Side-chain swaps in a nanobody against a WYL domain-containing protein

The target is a WYL domain-containing protein from unclassified Nitrospirota.

Target sequence: MNQRILVSIAYIACRLIAGKKITSLYDTAEAMEIDVKQILDAEFIREFDETHKAGHTKGRMYEYKTSTGHPIEIFIDKRNFILHIKDSAAYFIGNVHKNNICFYNHKEASHFNYEIKAWSGESDKTTAPRFAPALSPNAGLF

Starting nanobody, numbered sequentially along the chain: QVQLQESGGGLVQAGGSLRLSCAASGSISEDASMGWYRQAPGKQREFVAISWFNIEVVAGSVKGRFTISRDNAKNTVYLQMNSLEPEDTAVYYCNVLEGRRQYWGQGTQVTVSA

Predicted structure:
Amino acid sequence: MNQRILVSIAYIACRLIAGKKITSLYDTAEAMEIDVKQILDAEFIREFDETHKAGHTKGRMYEYKTSTGHPIEIFIDKRNFILHIKDSAAYFIGNVHKNNICFYNHKEASHFNYEIKAWSGESDKTTAPRFAPALSPNAGLF
Amino acid sequence: QVQLQESGGGLVQAGGSLRLSCAASGSISEDASMGWYRQAPGKQREFVAISWFNIEVVAGSVKGRFTISRDNAKNTVYLQMNSLEPEDTAVYYCNVLEGRRQYWGQGTQVTVSA
Repeated sequence: MNQRILVSIAYIACRLIAGKKITSLYDTAEAMEIDVKQILDAEFIREFDETHKAGHTKGRMYEYKTSTGHPIEIFIDKRNFILHIKDSAAYFIGNVHKNNICFYNHKEASHFNYEIKAWSGESDKTTAPRFAPALSPNAGLF
Repeated sequence: QVQLQESGGGLVQAGGSLRLSCAASGSISEDASMGWYRQAPGKQREFVAISWFNIEVVAGSVKGRFTISRDNAKNTVYLQMNSLEPEDTAVYYCNVLEGRRQYWGQGTQVTVSA
């Protein structure tokens, strides 16, 4: 699965569920830190912020695009989400809990686990990133 | 280990209705997803509907015609299919995702005649 798609999912889910504009993630499986700005472009972040502020929803459904331009639907209940990439048969089932973003692609039997390392909140004008405390490596597994 | 038993498939005329059932054996966690996929001859398997926690989603192509429901006490998921069209003809598969494990039913044939 393309890393830009995966990081897009993490960004959108975390922004909607936890209200955090993440700037840094840790991929627990690959043991590497991800700079979100290097994976997602500025236009994606700007377009997401505009759509999010407009508050366009149909009940529990939100419509966005990934950084790669794939249209998605995301459904949210509390900390849980289902995300459908509309031009494929792929559904992701996941959650955002504390500083962990975990989701599973049941078509490919693949799971992804990210720890939030830094965020700036919902304001684009936040001057300093906020940092998460260390997370348990097992948090957020199904 | 979970085993899935599907029922309710068959032959129906266009405009008709069917109700599919999928019962899971044994104990299933309440946070397991249960859902339906379908595969027509020569096509990729495609999503139809899913139930997970309080979220119920149907594919856009069947929205307004199909409804998913779930009875956790019976570990059973249902697909109510109304206003069936010939394009709904497929093998319908039950799917359960529990933790890291994914389970599939054997499939039940749904055939919609013009």

Every structure here was computed, and every statement about binding was inferred from those models rather than measured.

1. The first variant combined S33→N in CDR1 with F53→Y in CDR2. S33 had grazed the target's I93, and F53 had rested against its N80. The variant was predicted to bind worse than the starting design, which remained the parent sequence. It could not be placed reliably on the target, so the role of each swap was unclear.

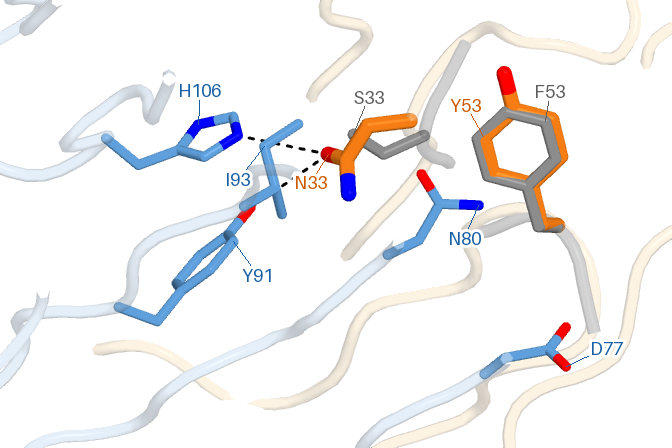
F53→Y and S33→N near target D77, N80, Y91, I93 and H106, with old side chains gray, new ones orange and target residues blue. Only one of the repeated predictions is pictured each time, with dashes for its possible hydrogen bonds; some don't hold up in repeat predictions, and the text doesn't count them.

2. F53→I came with Q102→Y in CDR3. F53 had leaned on target N80, while Q102 had brushed target Y104, H106 and A109. The pair underperformed in silico and was dropped. No dependable binding mode emerged to show whether the branched isoleucine, the bulky tyrosine or both were responsible.

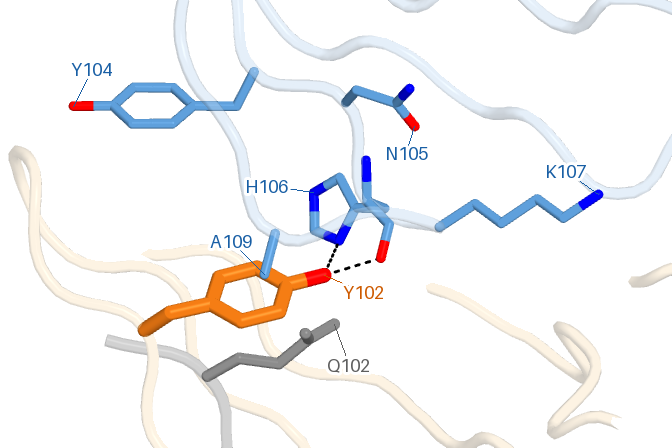
Q102→Y with target Y104, N105, H106, K107 and A109.

3. I50→W in CDR2 was paired with R100→I in CDR3. I50 had packed against target I82, and R100 had hydrogen-bonded to target H111. Predicted binding was sharply reduced, and the parent sequence stayed. The model found no convincing orientation. Tryptophan may have crowded the surface around I82, although its effect was not isolated.

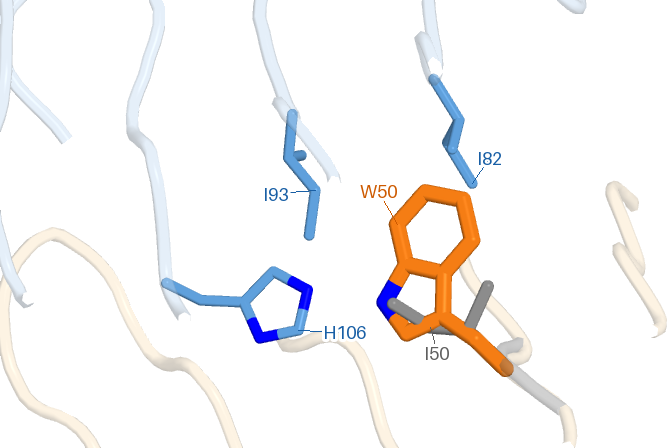
I50→W with target I82, I93 and H106, the variant overlaid on the parent's pose.

4. This variant carried W52→Y in CDR2 and R100→L. W52 had covered the target's strand residues N80, F81, I82, I93 and G94, and R100 had made its hydrogen bond to H111. Predicted affinity increased, and both swaps entered the parent sequence. Y52 kept the tryptophan's contacts except G94, while L100 packed against target H111 and L141. A smaller ring seemed sufficient on the strands, and leucine plausibly suited the nonpolar L141, but the gain belonged to the pair.

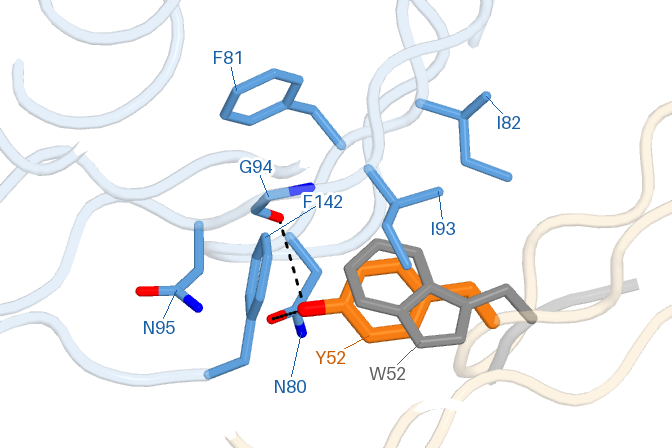
W52→Y with target N80, F81, I82, I93, G94, N95 and F142.

5. A59→G removed a methyl group from a CDR2 residue that had only skimmed target Y91. The variant was predicted to bind more tightly and became the parent sequence. G59 still just skimmed Y91, but elsewhere the binder's S33 gained a hydrogen bond to target H106, and its Q102 bonded to the backbone of target K107 and packed against A109. Glycine's flexibility may have let the nanobody settle differently, since the local contact explained nothing.

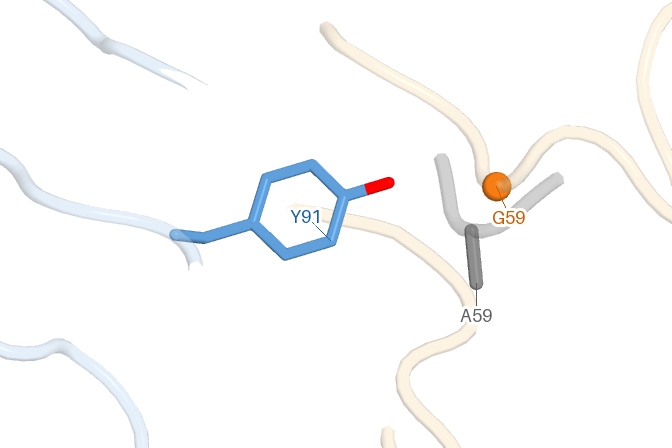
A59→G beside target Y91.

6. Y52→W restored the original tryptophan, alongside L97→I in CDR3. In the parent, Y52 had packed on target N80, F81, I82, I93 and G94 and hydrogen-bonded to the G94 backbone. L97 had lain against target I93, Y104 and A109. The variant was predicted to bind far worse and was discarded. Its placement was uncertain. Losing the tyrosine hydroxyl or moving the branch point at position 97 could have mattered, though tryptophan had been accommodated in the starting design.

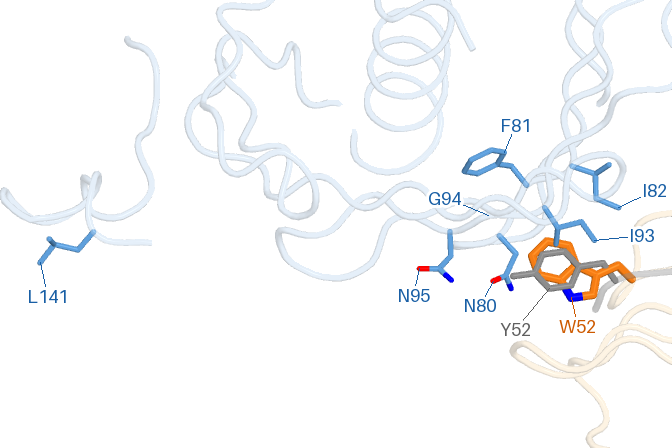
Y52→W with target N80, F81, I82, I93, G94, N95 and L141.

7. E98→Q and G99→N changed neighboring CDR3 residues. E98 had made no lasting contact, and G99 had lightly touched target Y104 and L141. The variant outperformed the parent sequence in silico and replaced it. Neither new side chain held a steady contact. However, the binder's L100 gained packing on target F142, and its Q102 packed against and hydrogen-bonded to target Y104. The binder lost its S33 bond to H106, its Y37 packing on K107 and its I50 packing on I82. Removing a charge and a flexible glycine may have repositioned the loop, an indirect effect that could not be assigned to either swap.

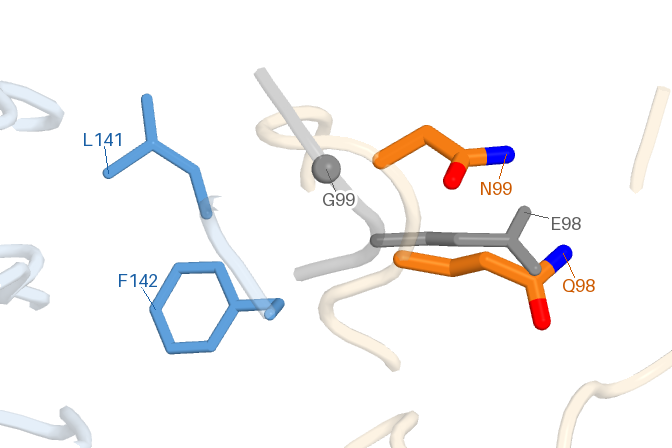
G99→N and E98→Q with target L141 and F142.

8. F53→L and N54→R were made together in CDR2. F53 had rested on target N80, and N54 had packed against target D77, hydrogen-bonding to it through both side chain and backbone. Predicted affinity decreased steeply, so the parent sequence was kept. L53 still touched N80. R54 formed a salt bridge with D77 but sat near the target's positively charged R60 and K78. The binder's Y52 gained a bond to N80 while losing its G94 bond and F81 packing, and its I55 lost contact with I76. Repulsion and disturbed packing probably outweighed the salt bridge, though L53 may have contributed.

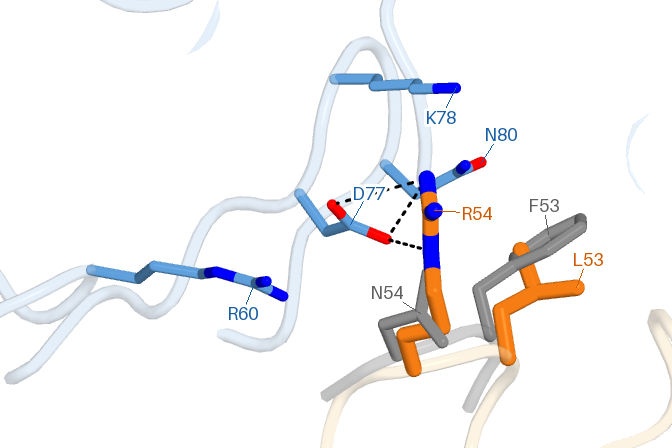
N54→R and F53→L with target R60, D77, K78 and N80.

9. S33→D accompanied I55→H in CDR2. S33 had been at the fringe of target I93, whereas I55 had nestled among target F75, I76, D77, F81 and I82. The variant was predicted to bind much more weakly and was set aside. No trustworthy complex was obtained. A polar ring would be a poor match for that largely hydrophobic patch, but the new charge at position 33 was also a possible cause.

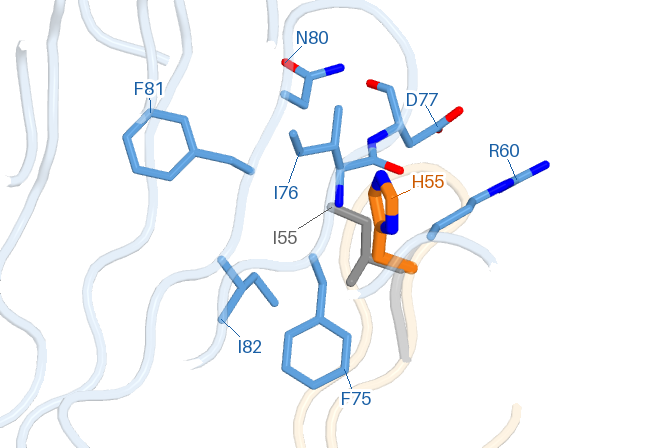
I55→H with target R60, F75, I76, D77, N80, F81 and I82, the variant overlaid on the parent's pose.

10. The same positions received S33→Q and I55→V, again replacing a marginal contact with target I93 and extensive packing around target F75 and I82. Predicted binding was greatly reduced, leaving the parent sequence in place. The binding mode was again unresolved. Valine, one carbon shorter, may have underfilled the patch. Yet every swap of I55 had also enlarged S33, so the two effects could not be separated.

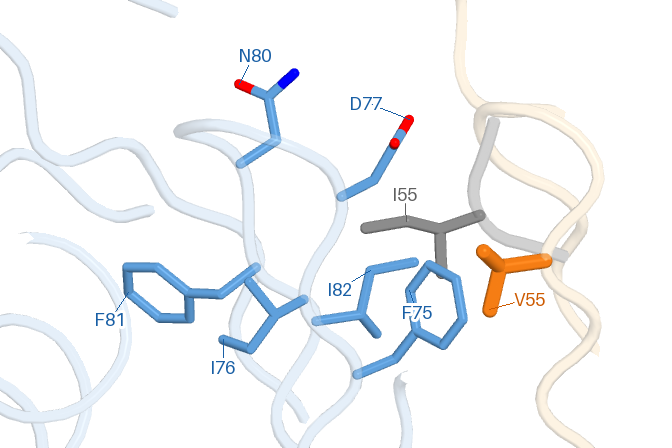
I55→V with target F75, I76, D77, N80, F81 and I82.

11. L100→Y was combined with Q102→E. L100 had packed against target H111, L141 and F142. Q102 had packed on and hydrogen-bonded to target Y104 and H106, including the H106 backbone. This variant underperformed by a wide margin in silico and was not kept. Y100 retained the leucine's partners and added a bond to the F142 backbone, while the binder's N54 and V57 gained contacts with target R60 and Y91, respectively. E102 kept side-chain bonds to Y104 and H106 but lost the H106 packing and backbone bond. Glutamate lacks glutamine's amide donor, which might explain that loss, but the contacts did not clearly account for so large a drop.

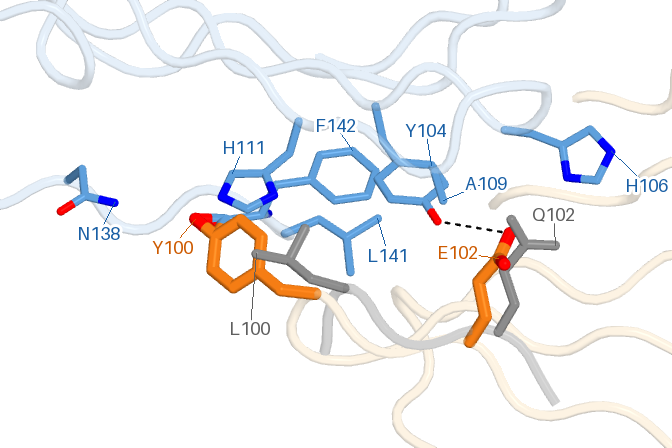
L100→Y and Q102→E with target Y104, H106, A109, H111, N138, L141 and F142.

12. L97→D and L100→D put two carboxylates into CDR3. L97 had touched target Y104 and F142, and L100 had touched target H111, L141 and F142. The variant was predicted to bind far worse, and the parent sequence stood. D97 retained only Y104 and D100 only H111. The binder's S33 gained a bond to Y104, but its Q102 lost its hold on Y104 and a bond to H106. Short, charged side chains were probably unable to hold the target's hydrophobic C-terminal residues, L141 and F142.

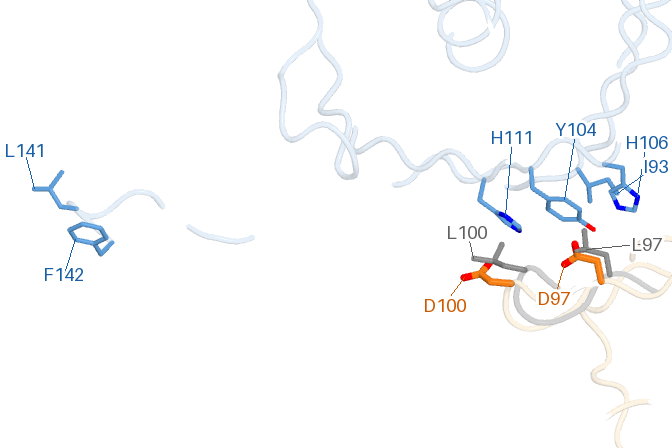
L97→D and L100→D with target I93, Y104, H106, H111, L141 and F142.

13. L100→D was then made alone, replacing the leucine that had lain against target H111, L141 and F142. Predicted affinity decreased, though less than with both aspartates, and the swap was rejected. D100 reached only H111. This isolated result suggested that nonpolar contact with L141 and F142 mattered, and that L97→D had added a penalty of its own in the previous variant.

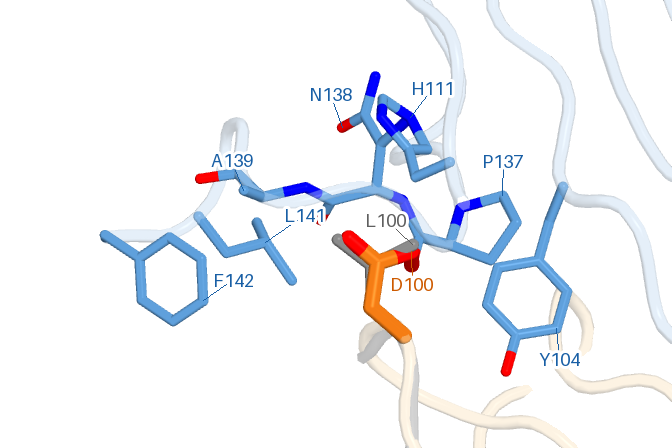
L100→D with target Y104, H111, P137, N138, A139, L141 and F142.

14. Y52→R was paired with L100→F. Y52 had packed on target N80, F81, I82, I93 and F142 and bonded to the G94 backbone, while L100 had met target H111, L141 and F142. The variant was predicted to bind much more weakly and was not carried forward. It had no well-defined position on the target. Arginine may have been ill-suited to the mostly nonpolar surface under Y52, and phenylalanine may have fitted less well than leucine.

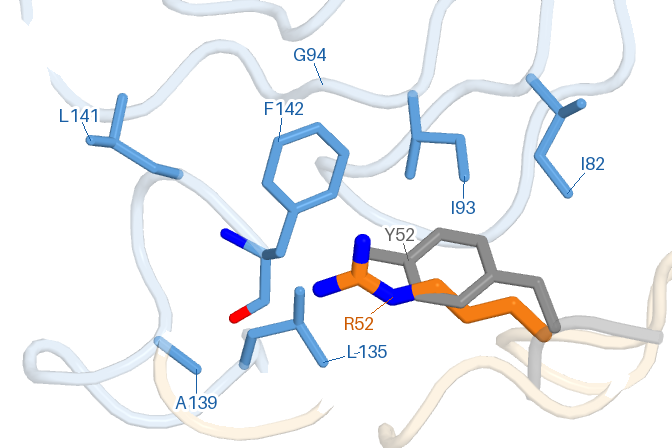
Y52→R with target I82, I93, G94, L135, A139, L141 and F142.

15. F53→W and V57→T both lay in CDR2. F53 had contacted target N80, and V57 had packed against target F75 and I82. Predicted binding was reduced, so the parent sequence was retained. W53 kept the N80 packing and added a hydrogen bond to it, while T57 kept F75 but lost I82. Exchanging a methyl for a hydroxyl on this hydrophobic patch may have cost more than the new bond returned, although neither swap was tested alone.

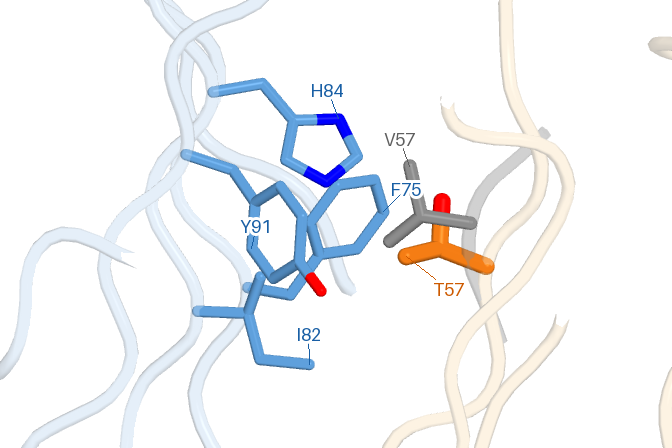
V57→T with target F75, I82, H84 and Y91.

The best design overall was variant 7, carrying W52→Y, A59→G, E98→Q, G99→N and R100→L. It was predicted to bind far better than the starting nanobody, and its interface was modelled with confidence.

Final sequence: QVQLQESGGGLVQAGGSLRLSCAASGSISEDASMGWYRQAPGKQREFVAISYFNIEVVGGSVKGRFTISRDNAKNTVYLQMNSLEPEDTAVYYCNVLQNLRQYWGQGTQVTVSA

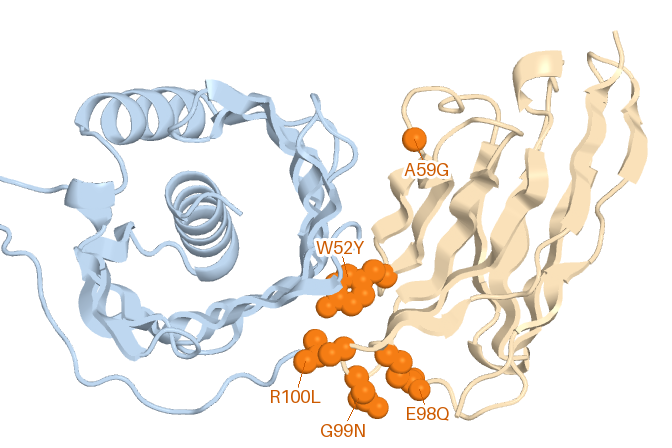
The final complex, with the target pale blue, the binder pale orange and side chains that differ from the start as orange spheres.

Against this target, the predictions favored a binder that covered the hydrophobic strands with CDR2 and held the C-terminal residues with CDR3. On the strands, they favored tyrosine at binder position 52, packing around target I82 and I93 and bonding to the G94 backbone, with aliphatic I55 and V57 against target F75 and I82. The binder's F47, I50 and F53 added packing on Y91, I93 and N80, respectively. In CDR3, leucines were favored at 97, against target Y104 and F142, and at 100, against H111, L141 and F142. Neutral amides suited the polar contacts, with binder N54 at target D77 and Q102 at Y104 and H106, while the binder's Y37 and N95 also bonded to H106. G59 and the Q98/N99 pair appeared to help indirectly.

The predictions disfavored aspartate at binder positions 97 and 100. Less certainly, because these swaps came in pairs, they disfavored positive charge at 52 or 54, glutamate at 102, smaller or polar residues at 55 and 57, aromatic rings at 50 or 100, larger residues at 33, and replacements for F53. An added hydrogen bond or salt bridge did not by itself signal better predicted binding, particularly when nonpolar packing was lost.